The target is a DUF2750 domain-containing protein.

Target sequence: MFKNHIDIKLKHEKFVKKVCETNLVYGLENADGFATSSSNDLEDEDGEPIGIICFWSEKALANSCIKNGWEEYEPTEINLAKFIENWCIGIDNDELLVGTNFDHNMFGYEIEGYELILELIDELKKNNKELDFEKFENLEDLETQIRGAME

Starting nanobody binder, numbered sequentially along the chain: QVQLVETGGGLVQAGGSLRLSCAASGSGFRSYSIGWFRQAPGKEREFVATITAGRGYRYYADSVKGRFTISRDNGKNMVYLQMHSLKPEDTAIYYCAATLERITIDPEDFAYWGQGTQVTVSS

Modelled complex:
């Protein structure tokens, strides 16, 4: 059973809206890379929990999670275009999940990287915004390629 | 739009095994996450297991975890529920269902349902 599903879903919706407003995403990073977790619900074919890389829409939310093994991590600011091109695509290709706005108990929304990109595109289009990508011409090009890769 | 047909139900003794199949026809099977639900007489429909579109990530109800395995074969438009160590309380009509929501266990999120297959576990 998915605990606190409605609350988690609302925090995810705030993530999407906020990052599309500010163009900023926050992770927790140390010398070895970004902080990871394991899915509370989802397993792979072998019964192992799916790995998660966590991100936050606000620095304060990320800071609230610095404890219980993450004490040596620091908030790292990521531009939204780079978050999409490097992290969302890379996480999906590595068969991991994105965790959005996890709370201090490490409960939060779990989403596939490509699916998160589609949600971000929809929000950006609603706001009449574009982003400058290195690897894609515009949001339409990105959407076409992501939908193609998901098939 | 997808159409679903379950097969593989039957009568089995406690401790036994069954494999249920869910055959999908129509368009877009690969885009659907597929869930198995069950309903015993006089009870509400209960979530059993789900497998996501795309990567095929799996989630199980606590009551079946370790005993049931969900899998899919997108080449054949099939989803399977392998059931082991069956108990009398597993007796129910089993339904497969499809949703465009990637990750959900709520039956209200599933738009397409099969007609069901009966599983009866005798003691």
């Amino acid at each position: 059973m998915f605990k606190n599903h409605i609350d988690i879903k609302l925090k995810h919706e705030k993530f999407v809206k906020k990052v599309c407003e500010t163009n900023l995403v926050y992770g927790l990073e140390n010398a070895d890379g970004f902080a990871t977790s394991s899915s509370n619900d989802l397993e792979d074919e072998d019964g192992e929990p799916i790995g998660i890389i966590c991100f936050w829409s606000e620095k304060a939310l990320a800071n609230s999670c610095i404890k219980n093994g993450w004490e040596e991590y620091e908030p790292t600011e990521i531009n939204l275009a780079k978050f999409i091109e490097n992290w969302c695509i890379g996480i999906d290709n590595d068969e991991l999940l994105v965790g959005t706005n996890f709370d201090h108990n490490m409960f939060g929304y779990e989403i596939e990287g490509y699916e998160l990109i589609l949600e971000l595109i929809d929000e950006l289009k609603k706001n009449n915004k574009e982003l400058d990508f290195e690897k894609f011409e515009n949001l339409e090009d990105l959407e076409t390629q992501i939908r193609g890769a998901m098939e | 739009q997808v159409q679903l047909v379950e097969t593989g139900g039957g009568l089995v003794q406690a401790g036994g095994s069954l494999r249920l199949s869910c055959a999908a026809s129509g368009s877009g099977f690969r885009s659907y996450s597929i869930g198995w639900f069950r309903q015993a007489p006089g009870k509400e429909r209960e979530f059993v297991a789900t497998i996501t579109a795309g990567r095929g990530y799996r989630y199980y109800a606590d009551s079946v975890k370790g005993r049931f395995t969900i899998s899919r074969d997108n080449g054949k438009n099939m989803v399977y529920l392998q059931m082991h160590s069956l108990k009398p309380e597993d007796t129910a009509i089993y339904y497969c269902a499809a949703t465009l929501e990637r990750i959900t266990i709520d039956p209200e999120d599933f738009a397409y349902w099969g007609q069901g297959t009966q599983v009866t576990v005798s003691s």

Every structure and binding outcome here is a computed prediction, and none has been measured.

## Variant 1

Q: Binder Ser31 has no steady target contact, while Arg58 pairs its backbone with that of target Glu43 and rests against Glu45. What does mutating serine 31 to threonine and arginine 58 to aspartate do to predicted affinity?

A: It reduces it sharply, and no reliable binding pose emerges. Aspartate may be repelled by the target's acidic loop, though this pair cannot separate the two mutations. The starting nanobody remains the working design.

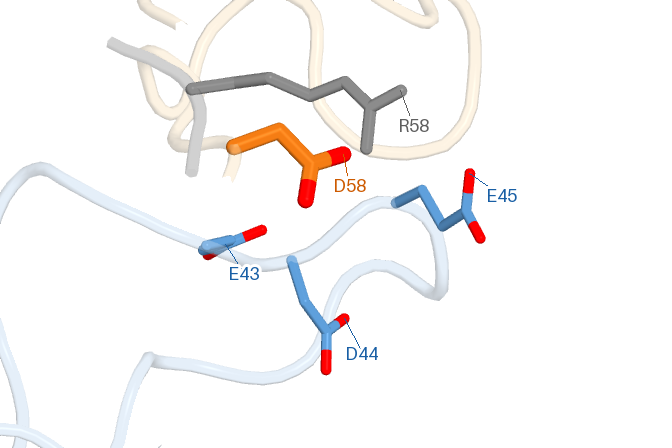
Arginine 58 to aspartate beside target Glu43, Asp44 and Glu45, with the old side chain gray, the new one orange and target residues blue. These views use one predicted model apiece and draw its polar contacts as dashes; the text counts only contacts that most of the models share.

## Variant 2

Q: Binder Arg102, in CDR3, forms salt bridges with target Glu112 and Glu115. Is arginine 102 to methionine a good or bad idea for binding?

A: A bad idea, as predicted binding drops. Methionine lies against target Ile111, Glu112 and Glu115 but cannot pair charges. That loss probably outweighs gains elsewhere, including a salt bridge from binder Glu101 to target Lys9. Arginine stays.

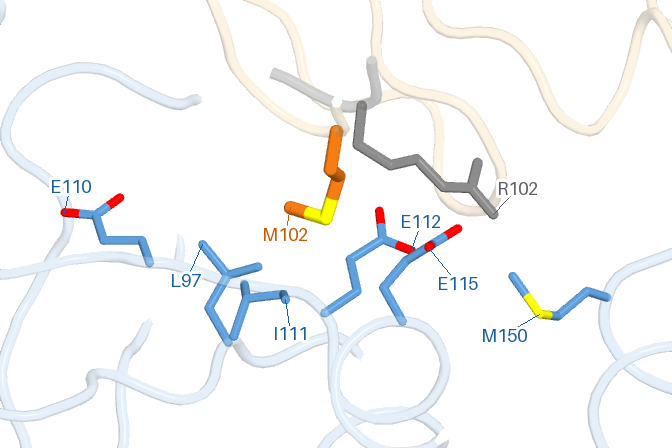
Arginine 102 to methionine near target Ile111, Glu112 and Glu115.

## Variant 3

Q: Binder Arg58, in CDR2, meets the backbone of target Glu43 and leans on Glu45. Does arginine 58 to lysine reduce affinity?

A: Yes, predicted affinity decreases. Lysine keeps the charge and the backbone hydrogen bond but loses contact with target Glu45, suggesting that arginine's reach or broad, flat tip matters. The mutation is dropped.

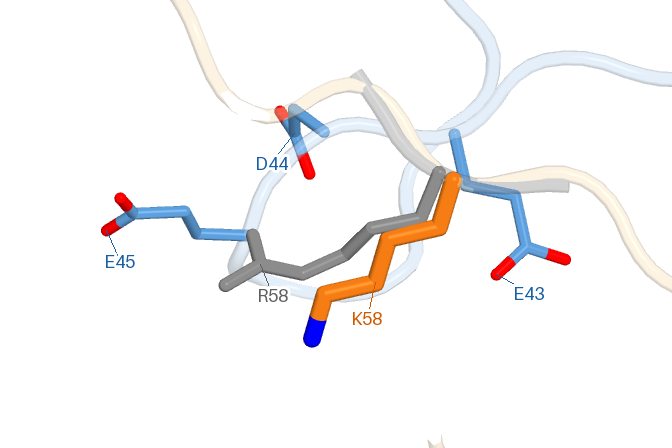
Arginine 58 to lysine beside target Glu43, Asp44 and Glu45.

## Variant 4

Q: Binder Thr52, in CDR2, only grazes target Glu112. What does threonine 52 to tyrosine do to affinity?

A: It greatly reduces predicted affinity, and the binder has no convincing placement. With no new contacts to inspect, one guess is that the large ring does not fit where the small threonine sits. Threonine stays.

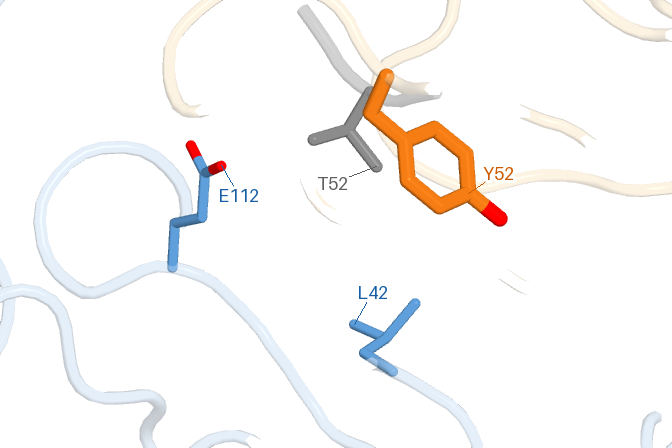
Threonine 52 to tyrosine near target Leu42 and Glu112.

## Variant 5

Q: Binder Tyr59, in CDR2, lies against target Met1, Phe2 and Asp41. Is tyrosine 59 to threonine good or bad for binding?

A: Neither, really: predicted binding holds about steady. Threonine keeps only the contact with target Asp41. Binder Tyr60 now touches target Glu43, while binder Lys65 loses its salt bridge there and binder Ile103 leaves target Phe2. The contacts at the target's N-terminus seem dispensable. The working design is unchanged.

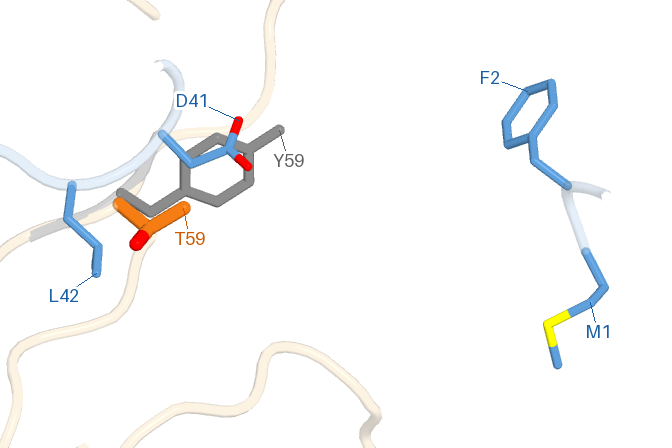
Tyrosine 59 to threonine near target Met1, Phe2, Asp41 and Leu42.

## Variant 6

Q: In the binder's CDR2, Ala53 brushes target Glu112, and Tyr59 touches target Met1, Phe2 and Asp41. Does mutating alanine 53 to isoleucine and tyrosine 59 to asparagine reduce affinity?

A: No, predicted affinity seems steady. Isoleucine finds no lasting contact, and asparagine sits against target Asp41 and Leu42. Binder position 59 again appears tolerant of a smaller side chain. Neither mutation is kept.

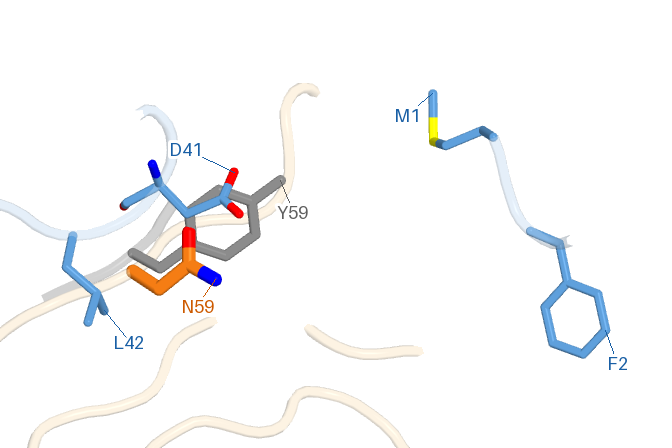
Tyrosine 59 to asparagine near target Met1, Phe2, Asp41 and Leu42.

## Variant 7

Q: Binder Arg58 runs alongside target Glu43 and Glu45. What does arginine 58 to aspartate, on its own, do to affinity?

A: It reduces predicted affinity steeply, leaving no trustworthy pose. This mutation is therefore enough to explain variant 1. The likely cause is a short, negative side chain facing the target's acidic run of Glu43, Asp44 and Glu45. Arginine stays.

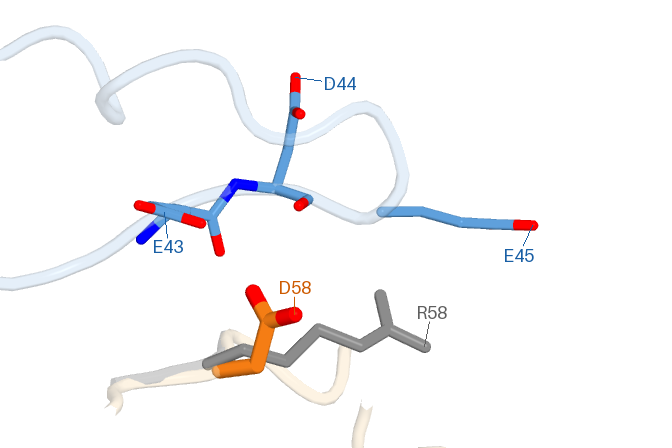
Arginine 58 to aspartate, overlaid on the earlier design's pose, beside target Glu43, Asp44 and Glu45.

## Variant 8

Q: Binder Arg55, in CDR2, forms salt bridges with target Asp92 and Glu95 and hydrogen-bonds to the Asp92 backbone. Is arginine 55 to histidine a good or bad idea for binding?

A: A good idea, as predicted affinity rises. Histidine gives up the salt bridges but hydrogen-bonds to both the backbone and side chain of target Asp92, still resting on Glu95. Binder Tyr57 gains a hydrogen bond to the backbone of target Leu96, and binder Tyr60 meets target Glu43. The compact polar ring may let CDR2 settle more snugly. This variant becomes the working design.

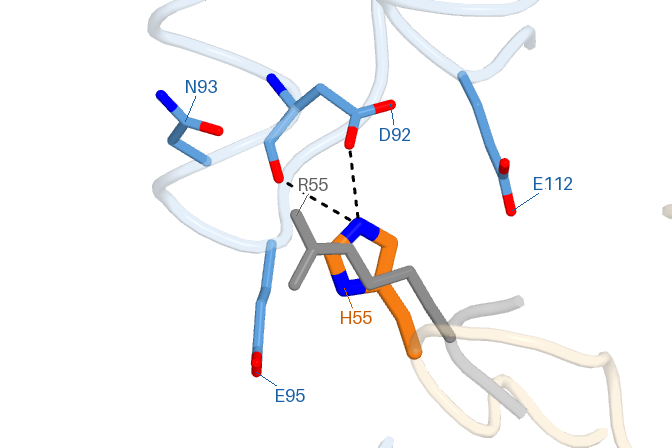
Arginine 55 to histidine near target Asp92, Asn93, Glu95 and Glu112.

## Variant 9

Q: Binder Tyr57, in CDR2, nestles among target Leu42, Ile50, Glu95, Leu97 and Glu112, hydrogen-bonding to the backbones of Glu95 and Leu96. Binder Thr104, in CDR3, skims target Phe2. What does mutating tyrosine 57 to leucine and threonine 104 to arginine do to affinity?

A: It reduces predicted affinity by a wide margin. Leucine keeps only the hydrophobic contacts with target Leu42, Ile50 and Leu97, and arginine finds no steady partner. Losing tyrosine's ring and hydroxyl is the likelier cause, though neither mutation is isolated. Both are dropped.

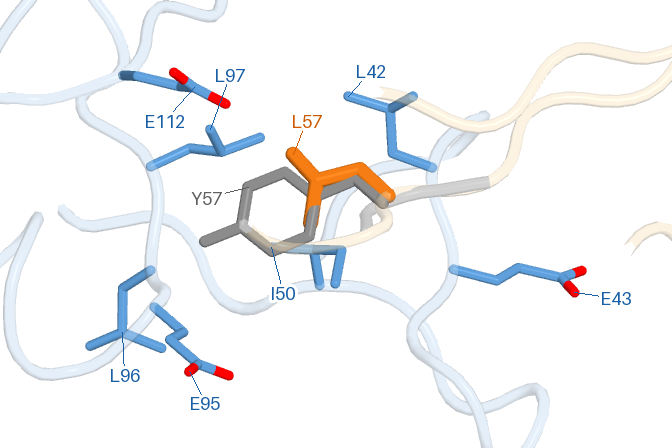
Tyrosine 57 to leucine among target Leu42, Ile50, Glu95, Leu96 and Leu97.

## Variant 10

Q: Binder Tyr57 touches acidic target Glu95 and Glu112 as well as the hydrophobic patch beside them. Is tyrosine 57 to lysine good or bad for binding?

A: Bad: predicted binding falls a long way, and no dependable pose remains. Nearby acids might seem to invite lysine, but its flexible, charged chain is probably a poor substitute for a ring against target Leu42, Ile50 and Leu97. Tyrosine stays.

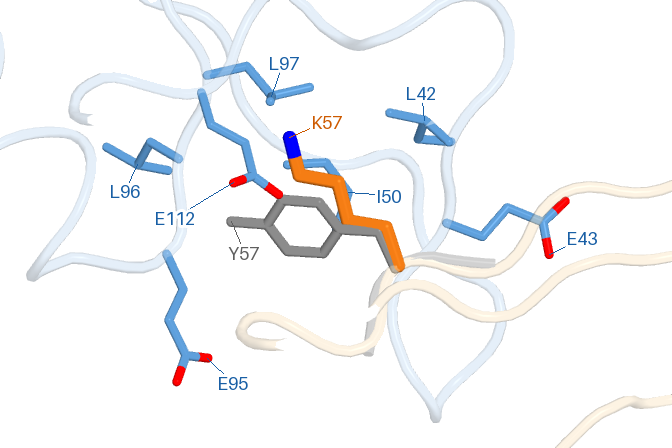
Tyrosine 57 to lysine, overlaid on the earlier design's pose, among target Leu42, Ile50, Glu95, Leu97 and Glu112.

## Variant 11

Q: Binder Tyr57 covers target Leu42, Ile50 and Leu97 while bonding to the target's backbone. Does tyrosine 57 to isoleucine reduce affinity?

A: Yes, predicted affinity decreases greatly, and the binder cannot be placed with confidence. Hydrophobicity alone seems insufficient, since isoleucine lacks tyrosine's length, flat face and hydroxyl. The mutation is not kept.

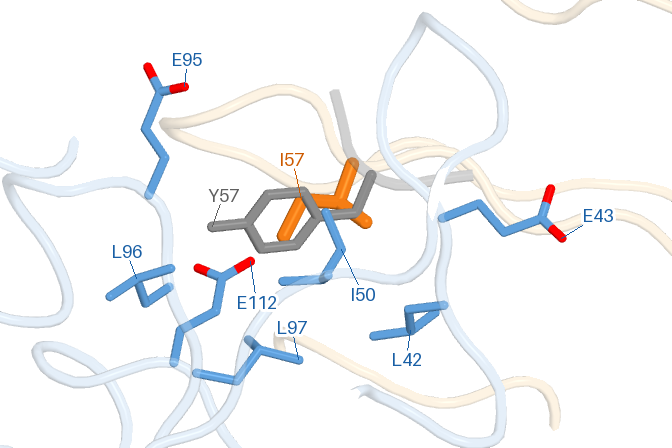
Tyrosine 57 to isoleucine among target Leu42, Ile50, Glu95, Leu96 and Leu97.

## Variant 12

Q: In the working design, binder Tyr59 touches target Phe2 and Asp41, and binder Arg102 rests on target Glu115. Does mutating tyrosine 59 to tryptophan and arginine 102 to methionine reduce affinity?

A: Yes, predicted affinity decreases. Tryptophan lies on target Asp41 and Leu42, and methionine keeps the Glu115 contact, but binder Tyr57 loses its hydrogen bond to target Leu96 and its packing against Glu95. Variant 2 makes methionine the likelier cause, although tryptophan's share is unknown. The working design stands.

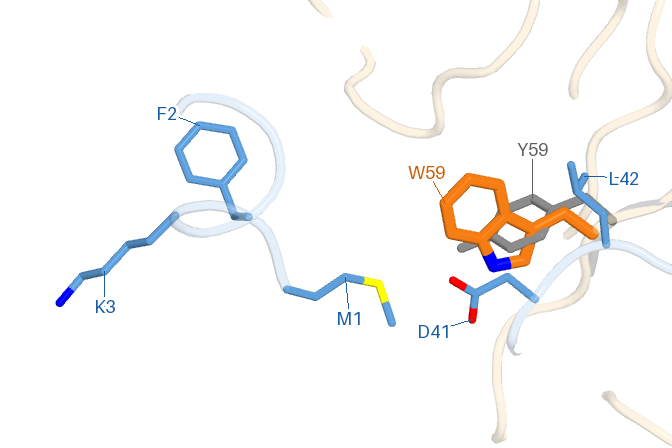
Tyrosine 59 to tryptophan near target Phe2, Asp41 and Leu42.

## Variant 13

Q: Binder Tyr57 spans the target's hydrophobic patch and the backbones of target Glu95 and Leu96, while binder Thr104 hardly reaches target Phe2. What does mutating tyrosine 57 to leucine and threonine 104 to tryptophan do to affinity?

A: It reduces predicted affinity severely, with no credible pose. Tryptophan may contribute, but the loss of tyrosine, shared with variants 9 to 11, is the simplest explanation. Neither mutation is carried forward.

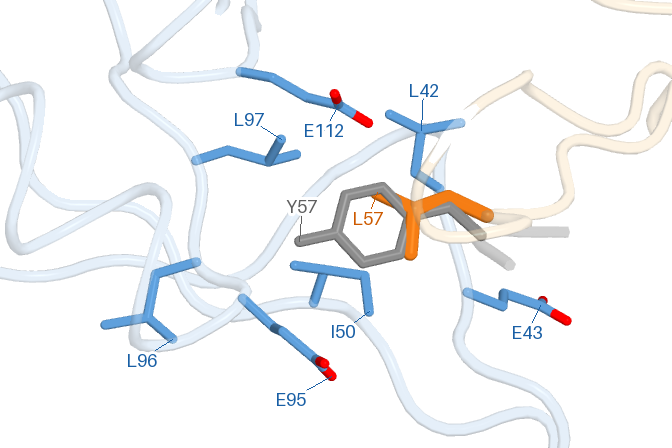
Tyrosine 57 to leucine among target Leu42, Ile50, Glu95, Leu97 and Glu112.

## Variant 14

Q: Binder Arg58 shares a backbone hydrogen bond with target Glu43 and lies along Glu45. Is arginine 58 to proline a good or bad idea for binding?

A: A bad idea: predicted binding drops steeply, and the pose becomes uncertain. Proline has no backbone amide hydrogen to donate and restricts the chain's shape, so it probably disrupts the backbone pairing as well as removing arginine's side chain. Arginine stays.

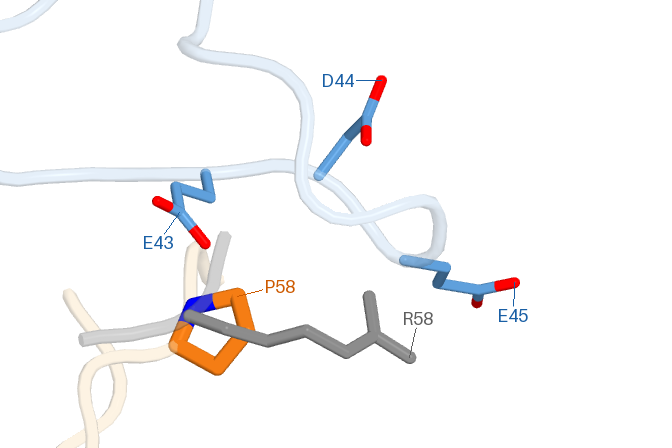
Arginine 58 to proline beside target Glu43, Asp44 and Glu45.

## Variant 15

Q: Binder Tyr59 contacts target Phe2 and Asp41, while binder Glu101, in CDR3, has no steady partner. Does mutating tyrosine 59 to tryptophan and glutamate 101 to arginine reduce affinity?

A: No, predicted affinity increases. Tryptophan lies on target Asp41 and Leu42, and the new arginine just grazes target Tyr109 and Glu115. The backbone of binder Arg102 gains a hydrogen bond to target Glu115, although binder Tyr57 loses its contacts with target Leu42 and Leu96. These contacts do not clearly explain the gain. Reversing a negative charge near an acidic surface may help, but neither mutation is tested alone. Both join His55 in the working design.

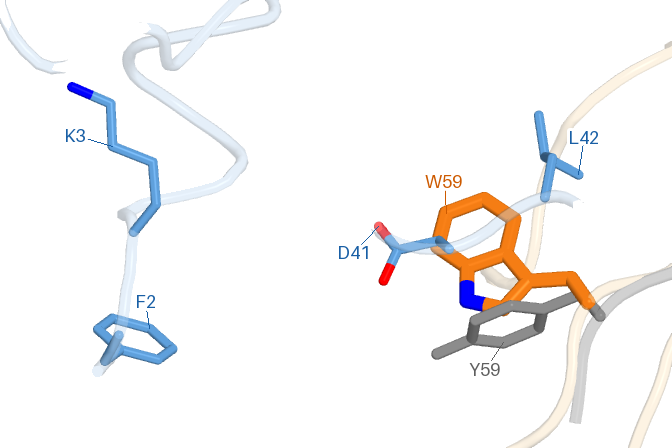
Tyrosine 59 to tryptophan near target Phe2, Lys3, Asp41 and Leu42.

## Variant 16

Q: Binder Tyr57 now touches target Ile50, Glu95, Leu97 and Glu112 and bonds to the Glu95 backbone, while binder Arg58 holds target Glu43 and Glu45. What does mutating tyrosine 57 to arginine and arginine 58 to lysine do to affinity?

A: It reduces predicted affinity sharply. The new arginine still reaches target Ile50, Leu97 and the Glu95 backbone, and adds a salt bridge with Glu112. However, lysine again misses target Glu45, and binder His55 loses its packing on target Asp92 and its bond to that residue's backbone. New salt bridges, here and in CDR3, apparently cannot offset a poorer CDR2 fit. Either mutation may contribute, and both are dropped.

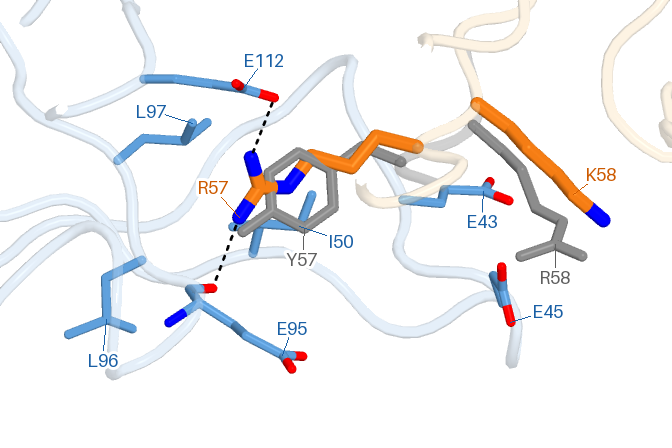
Tyrosine 57 to arginine and arginine 58 to lysine near target Glu43, Glu45, Ile50, Glu95, Leu97 and Glu112.

## The final design

The best design is variant 15, which carries arginine 55 to histidine, tyrosine 59 to tryptophan and glutamate 101 to arginine. It is predicted to bind far better than the starting nanobody, and its interface is modelled with confidence.

Final sequence: QVQLVETGGGLVQAGGSLRLSCAASGSGFRSYSIGWFRQAPGKEREFVATITAGHGYRWYADSVKGRFTISRDNGKNMVYLQMHSLKPEDTAIYYCAATLRRITIDPEDFAYWGQGTQVTVSS

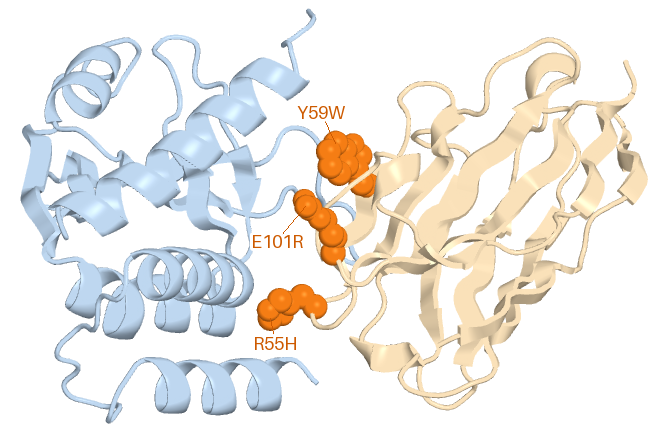
The whole final complex, with the target pale blue, the binder pale orange and the side chains that differ from the start as orange spheres.

The predictions favor a binder whose CDR2 fits closely to this acidic surface and its small hydrophobic patch. They favor tyrosine at binder position 57, with its ring on target Ile50 and Leu97 and a hydrogen bond to the Glu95 backbone. Binder position 58 does best as arginine, pairing backbones with target Glu43 and reaching Glu45. At binder position 55, a histidine that hydrogen-bonds to target Asp92 is preferred to arginine.

In CDR3, the predictions favor keeping binder Arg102 against target Glu112, Glu115 and Met150. Binder Ile103, never varied, adds hydrophobic contact with target Leu42 and Ile111. Binder position 59 is tolerant, and tryptophan there is favored in combination with Arg101.

They argue against aliphatic or positively charged replacements for binder Tyr57, against aspartate, proline or even lysine at 58, against tyrosine at 52 and against methionine at 102. Positive charge seems to help predicted binding only where the side chain's shape also suits the site.